Nanobody substitutions against the hydrogenase maturation factor HypA

HypA is a bacterial protein that helps deliver nickel to hydrogenases. The site considered here combines a helix face, carrying both hydrophobic and charged side chains, with a neighbouring strand and the loop leading into it. All structures and binding outcomes below are computational predictions, and none comes from an assay.

Target sequence: MHEMAIASSLIEIIKEELNKHGATRLVMARVCHGKLTNIVPEALQFAFEVQTQETPLAAATLEMKEIPVTVACGGCGKEFVPENPDLFYMPCPHCGREFAHEVLTGKELYLDHLEAE

Starting nanobody: QVQLQESGGGLVQPGGSLRLSCAASGFTFSAYDMSWVRQAPGEGREWVSSIEWFGGATYYADSVKGRFTIARDNVKNTLYLLMDSLKSDDTAVYYCARGTPLAPRPEYDYWGQGTQVTVSS

This is the structural model for those sequences.
Amino acid sequence: MHEMAIASSLIEIIKEELNKHGATRLVMARVCHGKLTNIVPEALQFAFEVQTQETPLAAATLEMKEIPVTVACGGCGKEFVPENPDLFYMPCPHCGREFAHEVLTGKELYLDHLEAE
Amino acid sequence: QVQLQESGGGLVQPGGSLRLSCAASGFTFSAYDMSWVRQAPGEGREWVSSIEWFGGATYYADSVKGRFTIARDNVKNTLYLLMDSLKSDDTAVYYCARGTPLAPRPEYDYWGQGTQVTVSS
């Protein structure tokens, strides 16, 4: 999924949330994105700017917050932060198991905060 | 206007299978997390399964893991719950519910009318 499609989906969520609360102008939105999504923050911000030109969402600040990867070991169950989470190889520091861990964080994409008028 | 319409419920014997569907309209289906929530007679609502809008990750309550499968078709705007190895404890009204990334999980802003699943010998 490319940043243009992601921005389009976020804009639809924002528009519906503003309407529910009787707001018309977006001041700021904070996007939380997991490290494993491989989202390029500047590309998402640009896509948002392009798609919101001449709308009440224009000129809003799109704040980007990256969420780190955490996993639960498939062998011993202990949680850890992999040293190189972009790689499939994730050796557990507790038991040494290298594969088949459960990803607990790092795949998410959501809005956690909106400011509107 | 957001609409969620469940179908596919019915009477089934223990060990049987059903496929539930939820037809969505009035919103951009692909932008929202979706969930199945059930309610047995005289009980509160119990979360069953969720599927994320981004990346399609799936989650299941311990009581249904390995037996139920959630899926979505973003072209047909339809959410599914494939239910296998049904037990009498699965008897409930099953609701399709829409979640958002803005709310603490789990939170749902729209619900369907529900479809009845009855598992009895």

Numbering is sequential along each chain, not by an antibody scheme. At the start, the binder's Ala31 and Tyr32 (CDR1) and Pro101 (CDR3) gather around target Ile13, and Tyr32 hydrogen bonds to target Glu16. In CDR2, Trp53 and Phe54 cover target Leu109 and nearby helical residues. In CDR3, Leu102 meets target Leu111 and Leu114, while Arg98 and Asp109 form salt bridges with target Glu16 and Lys20, respectively. Every substitution is in the binder, and each mutant is compared with the parent sequence, meaning the best design so far.

The mutant Glu52Arg, Leu102Phe and Ala103Ser scores below the parent sequence. It reverses a CDR2 charge beside target Lys107 and enlarges the side chain facing target Leu111 and Leu114. Repulsion from the lysine is plausible, but the mutant cannot be placed reliably on HypA, so the cause stays open.

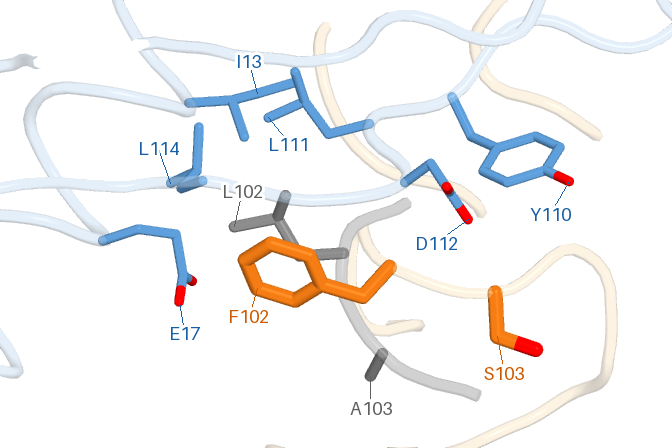
Leu102Phe and Ala103Ser near target Tyr110, Leu111 and Leu114, with old side chains gray, new ones orange and target residues blue. The close-ups each come from a single predicted structure, whose polar contacts are dashed; the text follows the consensus of the predictions, so the two can differ.

With Ala31Arg, Pro101Gly and Tyr110Phe, predicted binding is greatly reduced and no dependable complex emerges. Ala31 and Pro101 both rest against target Ile13, which a bulky charge and a flexible glycine probably suit poorly. The binder's Tyr110 only grazes target Lys20 in the parent sequence.

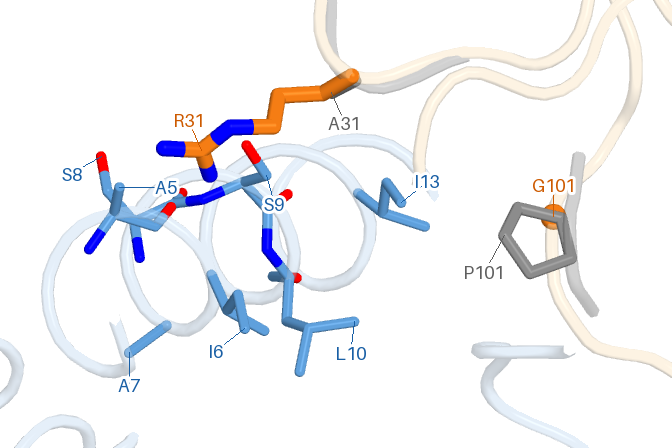
Ala31Arg and Pro101Gly overlaid on the parent pose, near target Ser9 and Ile13.

Combining Ala31Ile, Tyr32Asn and Glu52Asp is expected to reduce affinity sharply. The new geometry is uncertain, but asparagine lacks the ring that lies on target Ile13 and may be too short to reach target Glu16.

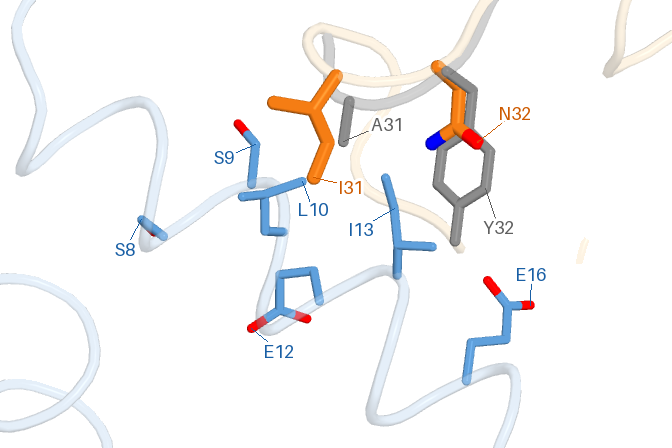
Ala31Ile and Tyr32Asn overlaid on the parent pose, near target Ile13 and Glu16.

Ala31Val, Thr100Asn and Leu102Phe leave predicted binding essentially unchanged, so they are not kept. Val31 adds target Ser9 to its contacts, Phe102 adds target Glu17, and position 100 still has no steady partner. Binder Trp53 gains target Ile13 but loses its hydrogen bond to the target Leu109 backbone, so gains and losses may cancel.

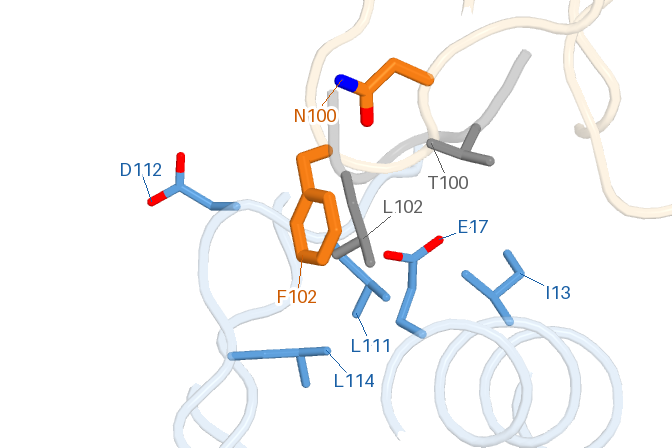
Leu102Phe and Thr100Asn with target Glu17, Leu111 and Leu114.

The mutant Ala31Asp, Thr100Asn and Pro106Gly scores far below the parent sequence and has no well-defined placement. Neither CDR3 position holds the target beforehand. Aspartate beside the hydrophobic target Ile13 is one suspect, and a loop loosened by the loss of proline is another.

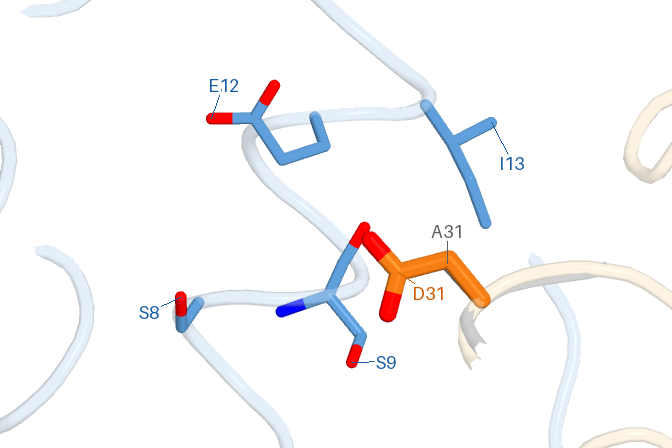
Ala31Asp overlaid on the parent pose, near target Ser9, Glu12 and Ile13.

Predicted binding falls steeply with Thr28Asn, Phe54Tyr and Leu102Tyr. In the parent sequence, Phe54 sits among target Ile6, Thr37 and Leu109, and Leu102 lies against two target leucines. Both tyrosines bring a hydroxyl to largely nonpolar surroundings, which could be costly, although the model is too uncertain to show this.

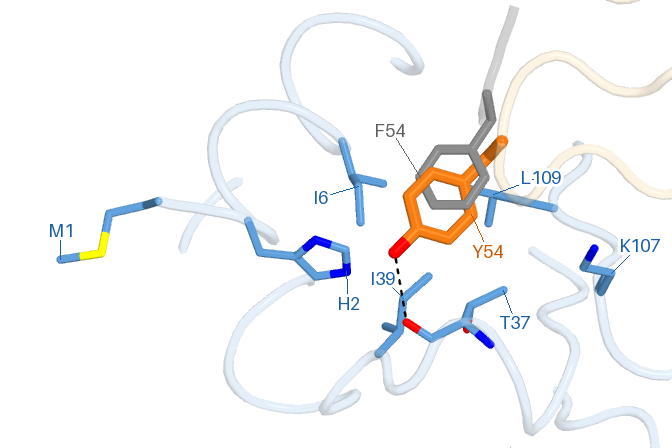
Phe54Tyr with target Ile6, Thr37 and Leu109.

Gly55Asp with Leu102Phe is expected to enhance affinity, and this mutant becomes the parent sequence. The phenyl ring keeps target Leu111 and Leu114 and extends to Glu17, while Asp55 in CDR2 finds no steady partner. Elsewhere, binder Thr28 settles against target Glu12, Phe54 trades target Ile6 for Glu108, and Trp53 picks up Ile6 while losing its hydrogen bond to the target backbone. Broader coverage by Phe102 is a tempting explanation, but earlier mutants carrying it show no gain, so Asp55 may contribute indirectly.

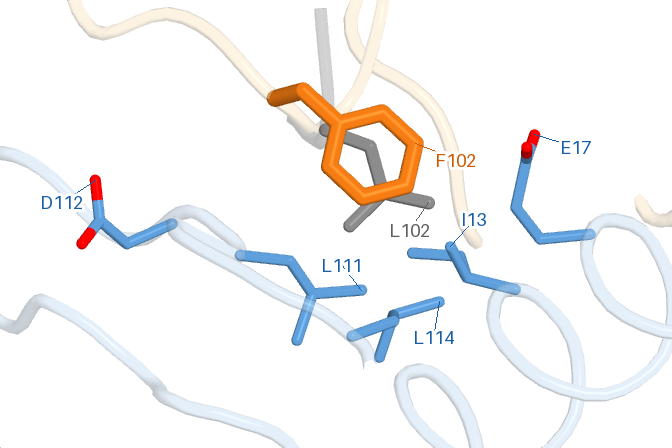
Leu102Phe with target Glu17, Leu111 and Leu114.

On this background, Tyr32Met, Arg98His and Phe102His greatly reduce predicted binding, leaving no trustworthy pose. The side chains that hydrogen bond and salt bridge to target Glu16 are replaced together, and histidine is probably too polar for the target leucines facing position 102.

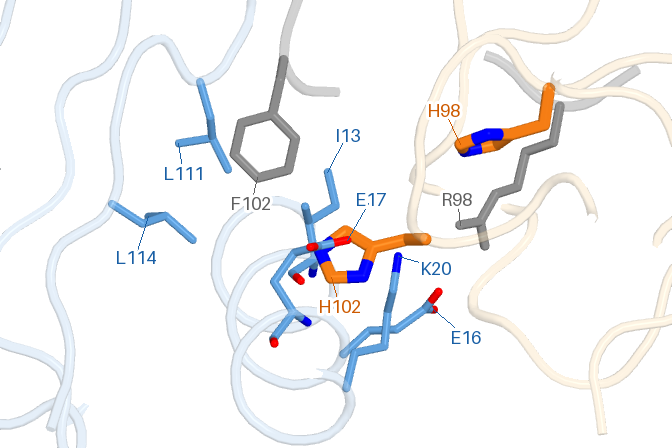
Phe102His and Arg98His overlaid on the parent pose, near target Glu16, Leu111 and Leu114.

Ala31Leu, Phe54Leu and Ala103Pro together score far below the parent sequence. Leucine may not fill the space that Phe54 occupies against target Thr37, Glu108 and Leu109, and proline could distort CDR3. Without a reliable structure, the effect of Leu31 cannot be judged.

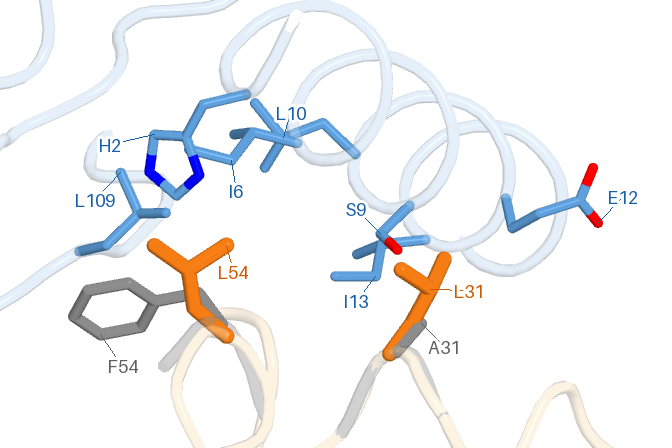
Phe54Leu and Ala31Leu overlaid on the parent pose, near target Ser9, Ile13 and Leu109.

Predicted binding is reduced by Tyr32Phe, Arg98Lys and Phe102Trp. Phe32 touches target Ile13 and Glu16 but lacks the hydroxyl for the hydrogen bond, while Lys98 preserves the salt bridge. Trp102 adds a hydrogen bond to target Glu17 and reaches target Asp112 and His113. A wider footprint is evidently not enough, and the contacts do not settle which substitution is responsible.

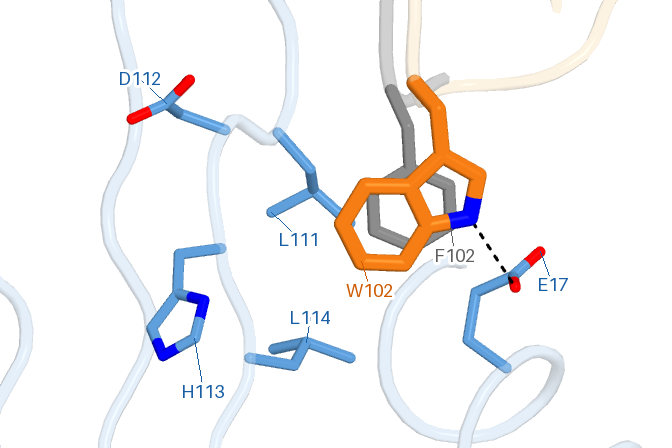
Phe102Trp with target Glu17 and Leu111 through Leu114.

The mutant Ala31Asp, Pro101Ile and Pro104Leu is expected to reduce affinity severely, and its position on HypA is unresolved. In the parent sequence, Pro101 makes a backbone-to-backbone hydrogen bond with target Leu111, and Pro104 leans on target Tyr110. Replacing both may disturb the loop's fit along the strand, while Asp31 again puts a charge beside target Ile13.

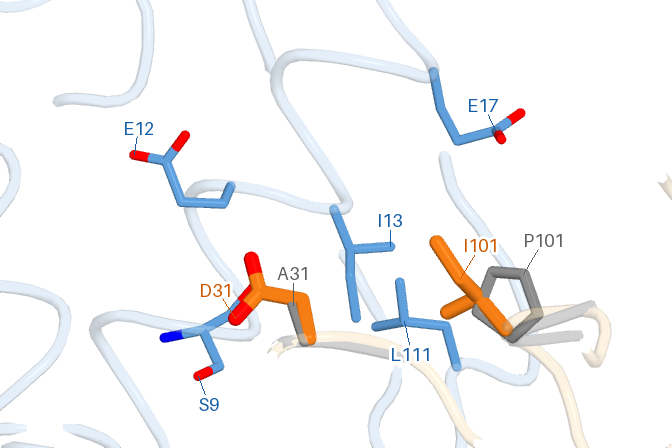
Pro101Ile and Ala31Asp overlaid on the parent pose, near target Ile13 and Leu111.

Thr28Val with Arg98Asn scores below the parent sequence. Valine stays against target Glu12 but cannot make threonine's hydrogen bond, and Asn98 gives up the salt bridge to target Glu16. Binder Phe54 and Phe102 also lose target Glu108 and Leu114, respectively. The missing polar links to the acidic helix are a likely cause.

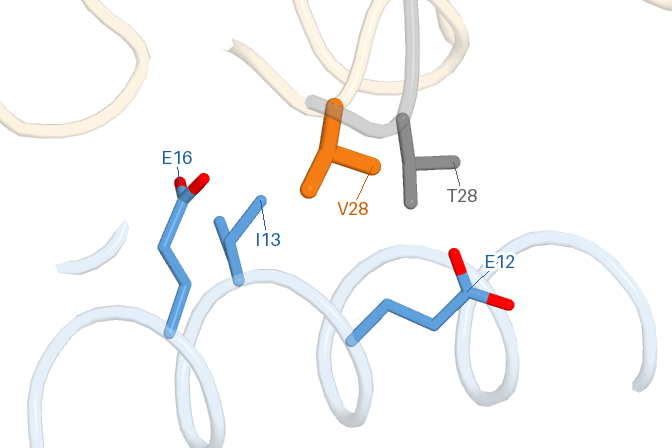
Thr28Val with target Glu12, Ile13 and Glu16.

A large drop in predicted binding follows Phe27Ser, Phe54Asp and Phe102Leu, with no credible complex. Leucine at 102 is accommodated in the starting design, so suspicion falls more on aspartate facing target Leu109, or on the loss of Phe27, which hardly contacts HypA but may support CDR1.

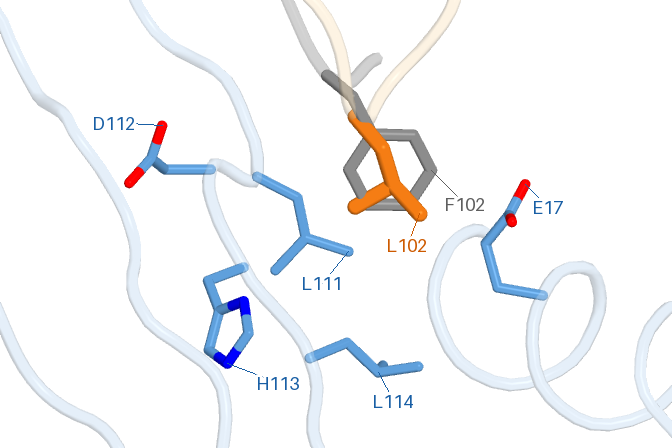
Phe102Leu with target Glu17, Leu111 and Leu114.

Phe54Tyr with Gly99Arg scores far below the parent sequence and cannot be positioned with confidence. The hydroxyl may again be unwelcome near target Thr37 and Leu109. Gly99 has no steady target contact, but arginine there could crowd the base of CDR3.

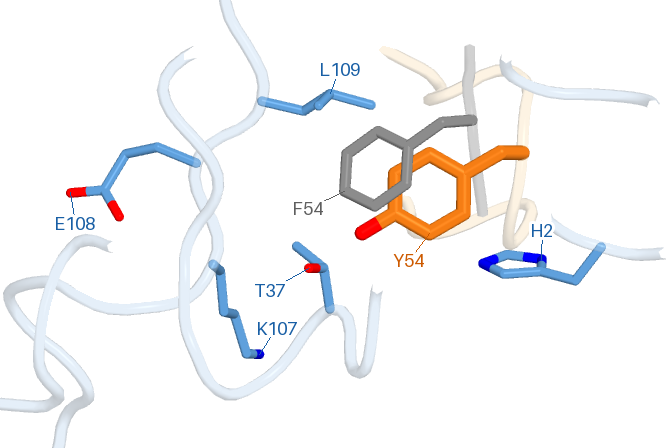
Phe54Tyr with target Thr37, Glu108 and Leu109.

Trp53Lys and Pro104Ile are expected to reduce affinity greatly. Trp53 spans target Ile6, Ser9 and Leu109, a surface that a thin, charged lysine is unlikely to cover well, and Pro104 supplies a contact with target Tyr110. The new contacts cannot be assigned.

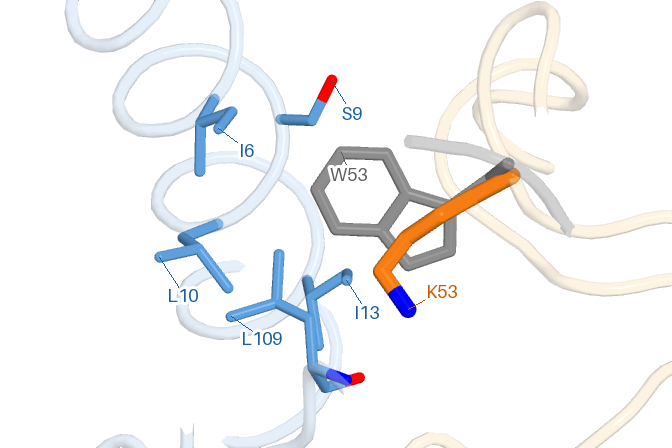
Trp53Lys overlaid on the parent pose, near target Ile6, Ser9 and Leu109.

For Ser30Asn with Tyr32Trp, predicted binding is strongly reduced and the pose is uncertain. Ser30 only brushes target Ser9, whereas Tyr32 contacts target Ile13 and hydrogen bonds to Glu16. The pair may reshape CDR1, but the contacts offer no firm explanation.

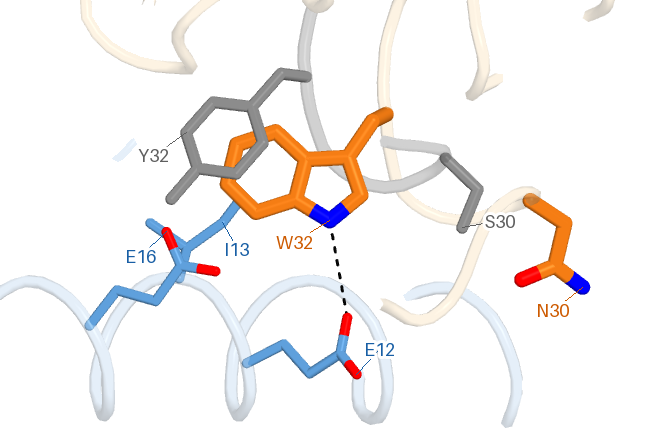
Tyr32Trp and Ser30Asn with target Glu12, Ile13 and Glu16.

With Ala31Leu, Tyr32Trp and Tyr59Ile, predicted binding is improved, and all three enter the parent sequence. Leu31 reaches target Glu12 as well as Ser9 and Ile13. Trp32 lies against target Glu16, without tyrosine's hydrogen bond or Ile13 contact, and Ile59 in CDR2 drops a marginal contact with target Lys107. Binder Pro101 now nestles against target Leu111, and Phe54 leaves target Glu108 and takes Ile6 back from Trp53. Leu31 and Trp32 each appear earlier in much poorer mutants, so their value seems to depend on the accompanying substitutions.

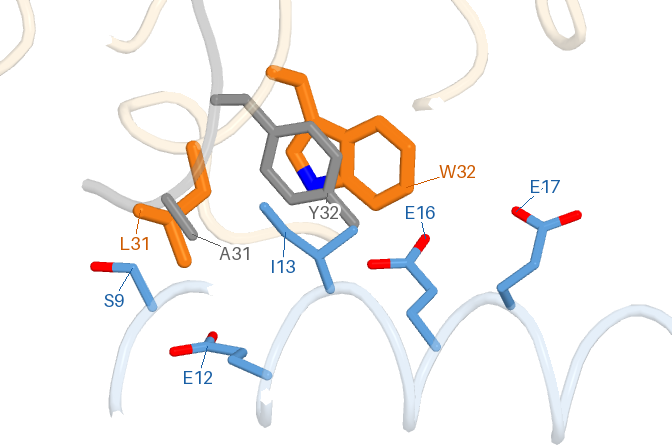
Ala31Leu and Tyr32Trp with target Ser9, Glu12, Ile13 and Glu16.

The mutant Leu31Ala, Trp32Arg and Ala103Ser scores about level with this parent sequence and is not carried forward. Ala31 loses target Glu12 and Ser103 largely withdraws from target Tyr110, but Arg32 forms a salt bridge with target Glu16. That charge pair may compensate for the lost packing.

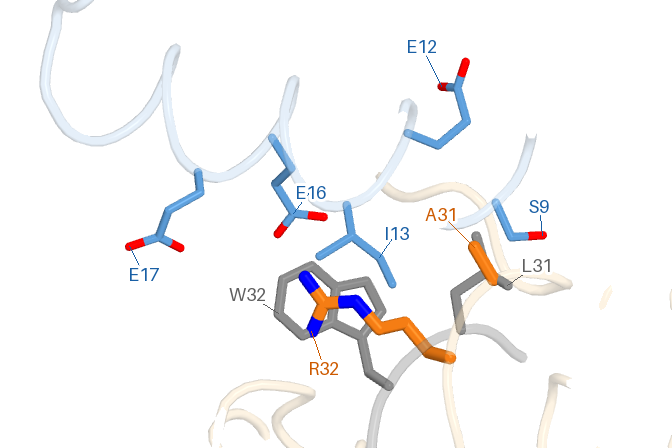
Leu31Ala and Trp32Arg with target Glu12, Ile13 and Glu16.

Trp53Ile, Phe54Leu and Phe102His are expected to reduce affinity sharply, and no reliable complex is obtained. Both rings over target Leu109 become smaller aliphatic groups, and the ring against target Leu111 and Leu114 becomes more polar. Poorer coverage of both hydrophobic patches is a reasonable inference.

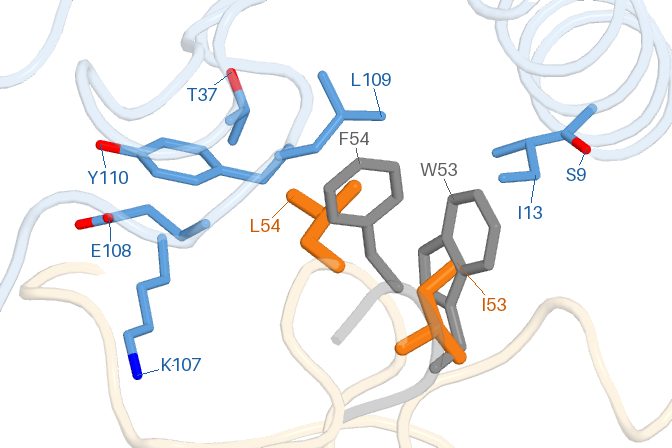
Phe54Leu and Trp53Ile overlaid on the parent pose, near target Ser9, Thr37 and Leu109.

The best design overall carries Ala31Leu, Tyr32Trp, Gly55Asp, Tyr59Ile and Leu102Phe. It scores far above the starting nanobody, and its interface is predicted with moderate confidence.

Final nanobody: QVQLQESGGGLVQPGGSLRLSCAASGFTFSLWDMSWVRQAPGEGREWVSSIEWFDGATIYADSVKGRFTIARDNVKNTLYLLMDSLKSDDTAVYYCARGTPFAPRPEYDYWGQGTQVTVSS

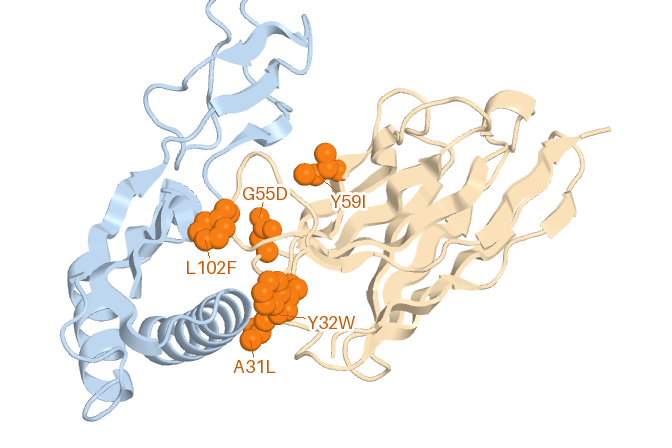
The whole final complex, with HypA pale blue, the nanobody pale orange and side chains that differ from the start as orange spheres.

The predictions favor aromatic coverage of HypA's hydrophobic surface: binder Trp53 and Phe54 around target Leu109, and Phe102 against target Leu111 and Leu114. They also favor keeping binder Pro101 and Pro104 along the target strand, and a nonpolar residue at 31 beside target Ile13. Along the charged side of the helix, the preferred design pairs binder Thr28 with target Glu12, Arg98 with target Glu16, and Asp109 with target Lys20. Binder position 32 can engage Glu16 through tyrosine, tryptophan or arginine, depending on the surrounding sequence.

Because every mutant carries several substitutions, the warnings are patterns rather than isolated effects. The predictions disfavor charge at binder position 31, replacing Trp53 or Phe54 (even with tyrosine at 54), histidine or tyrosine at 102, losing the positive charge at 98, and removing the CDR3 prolines.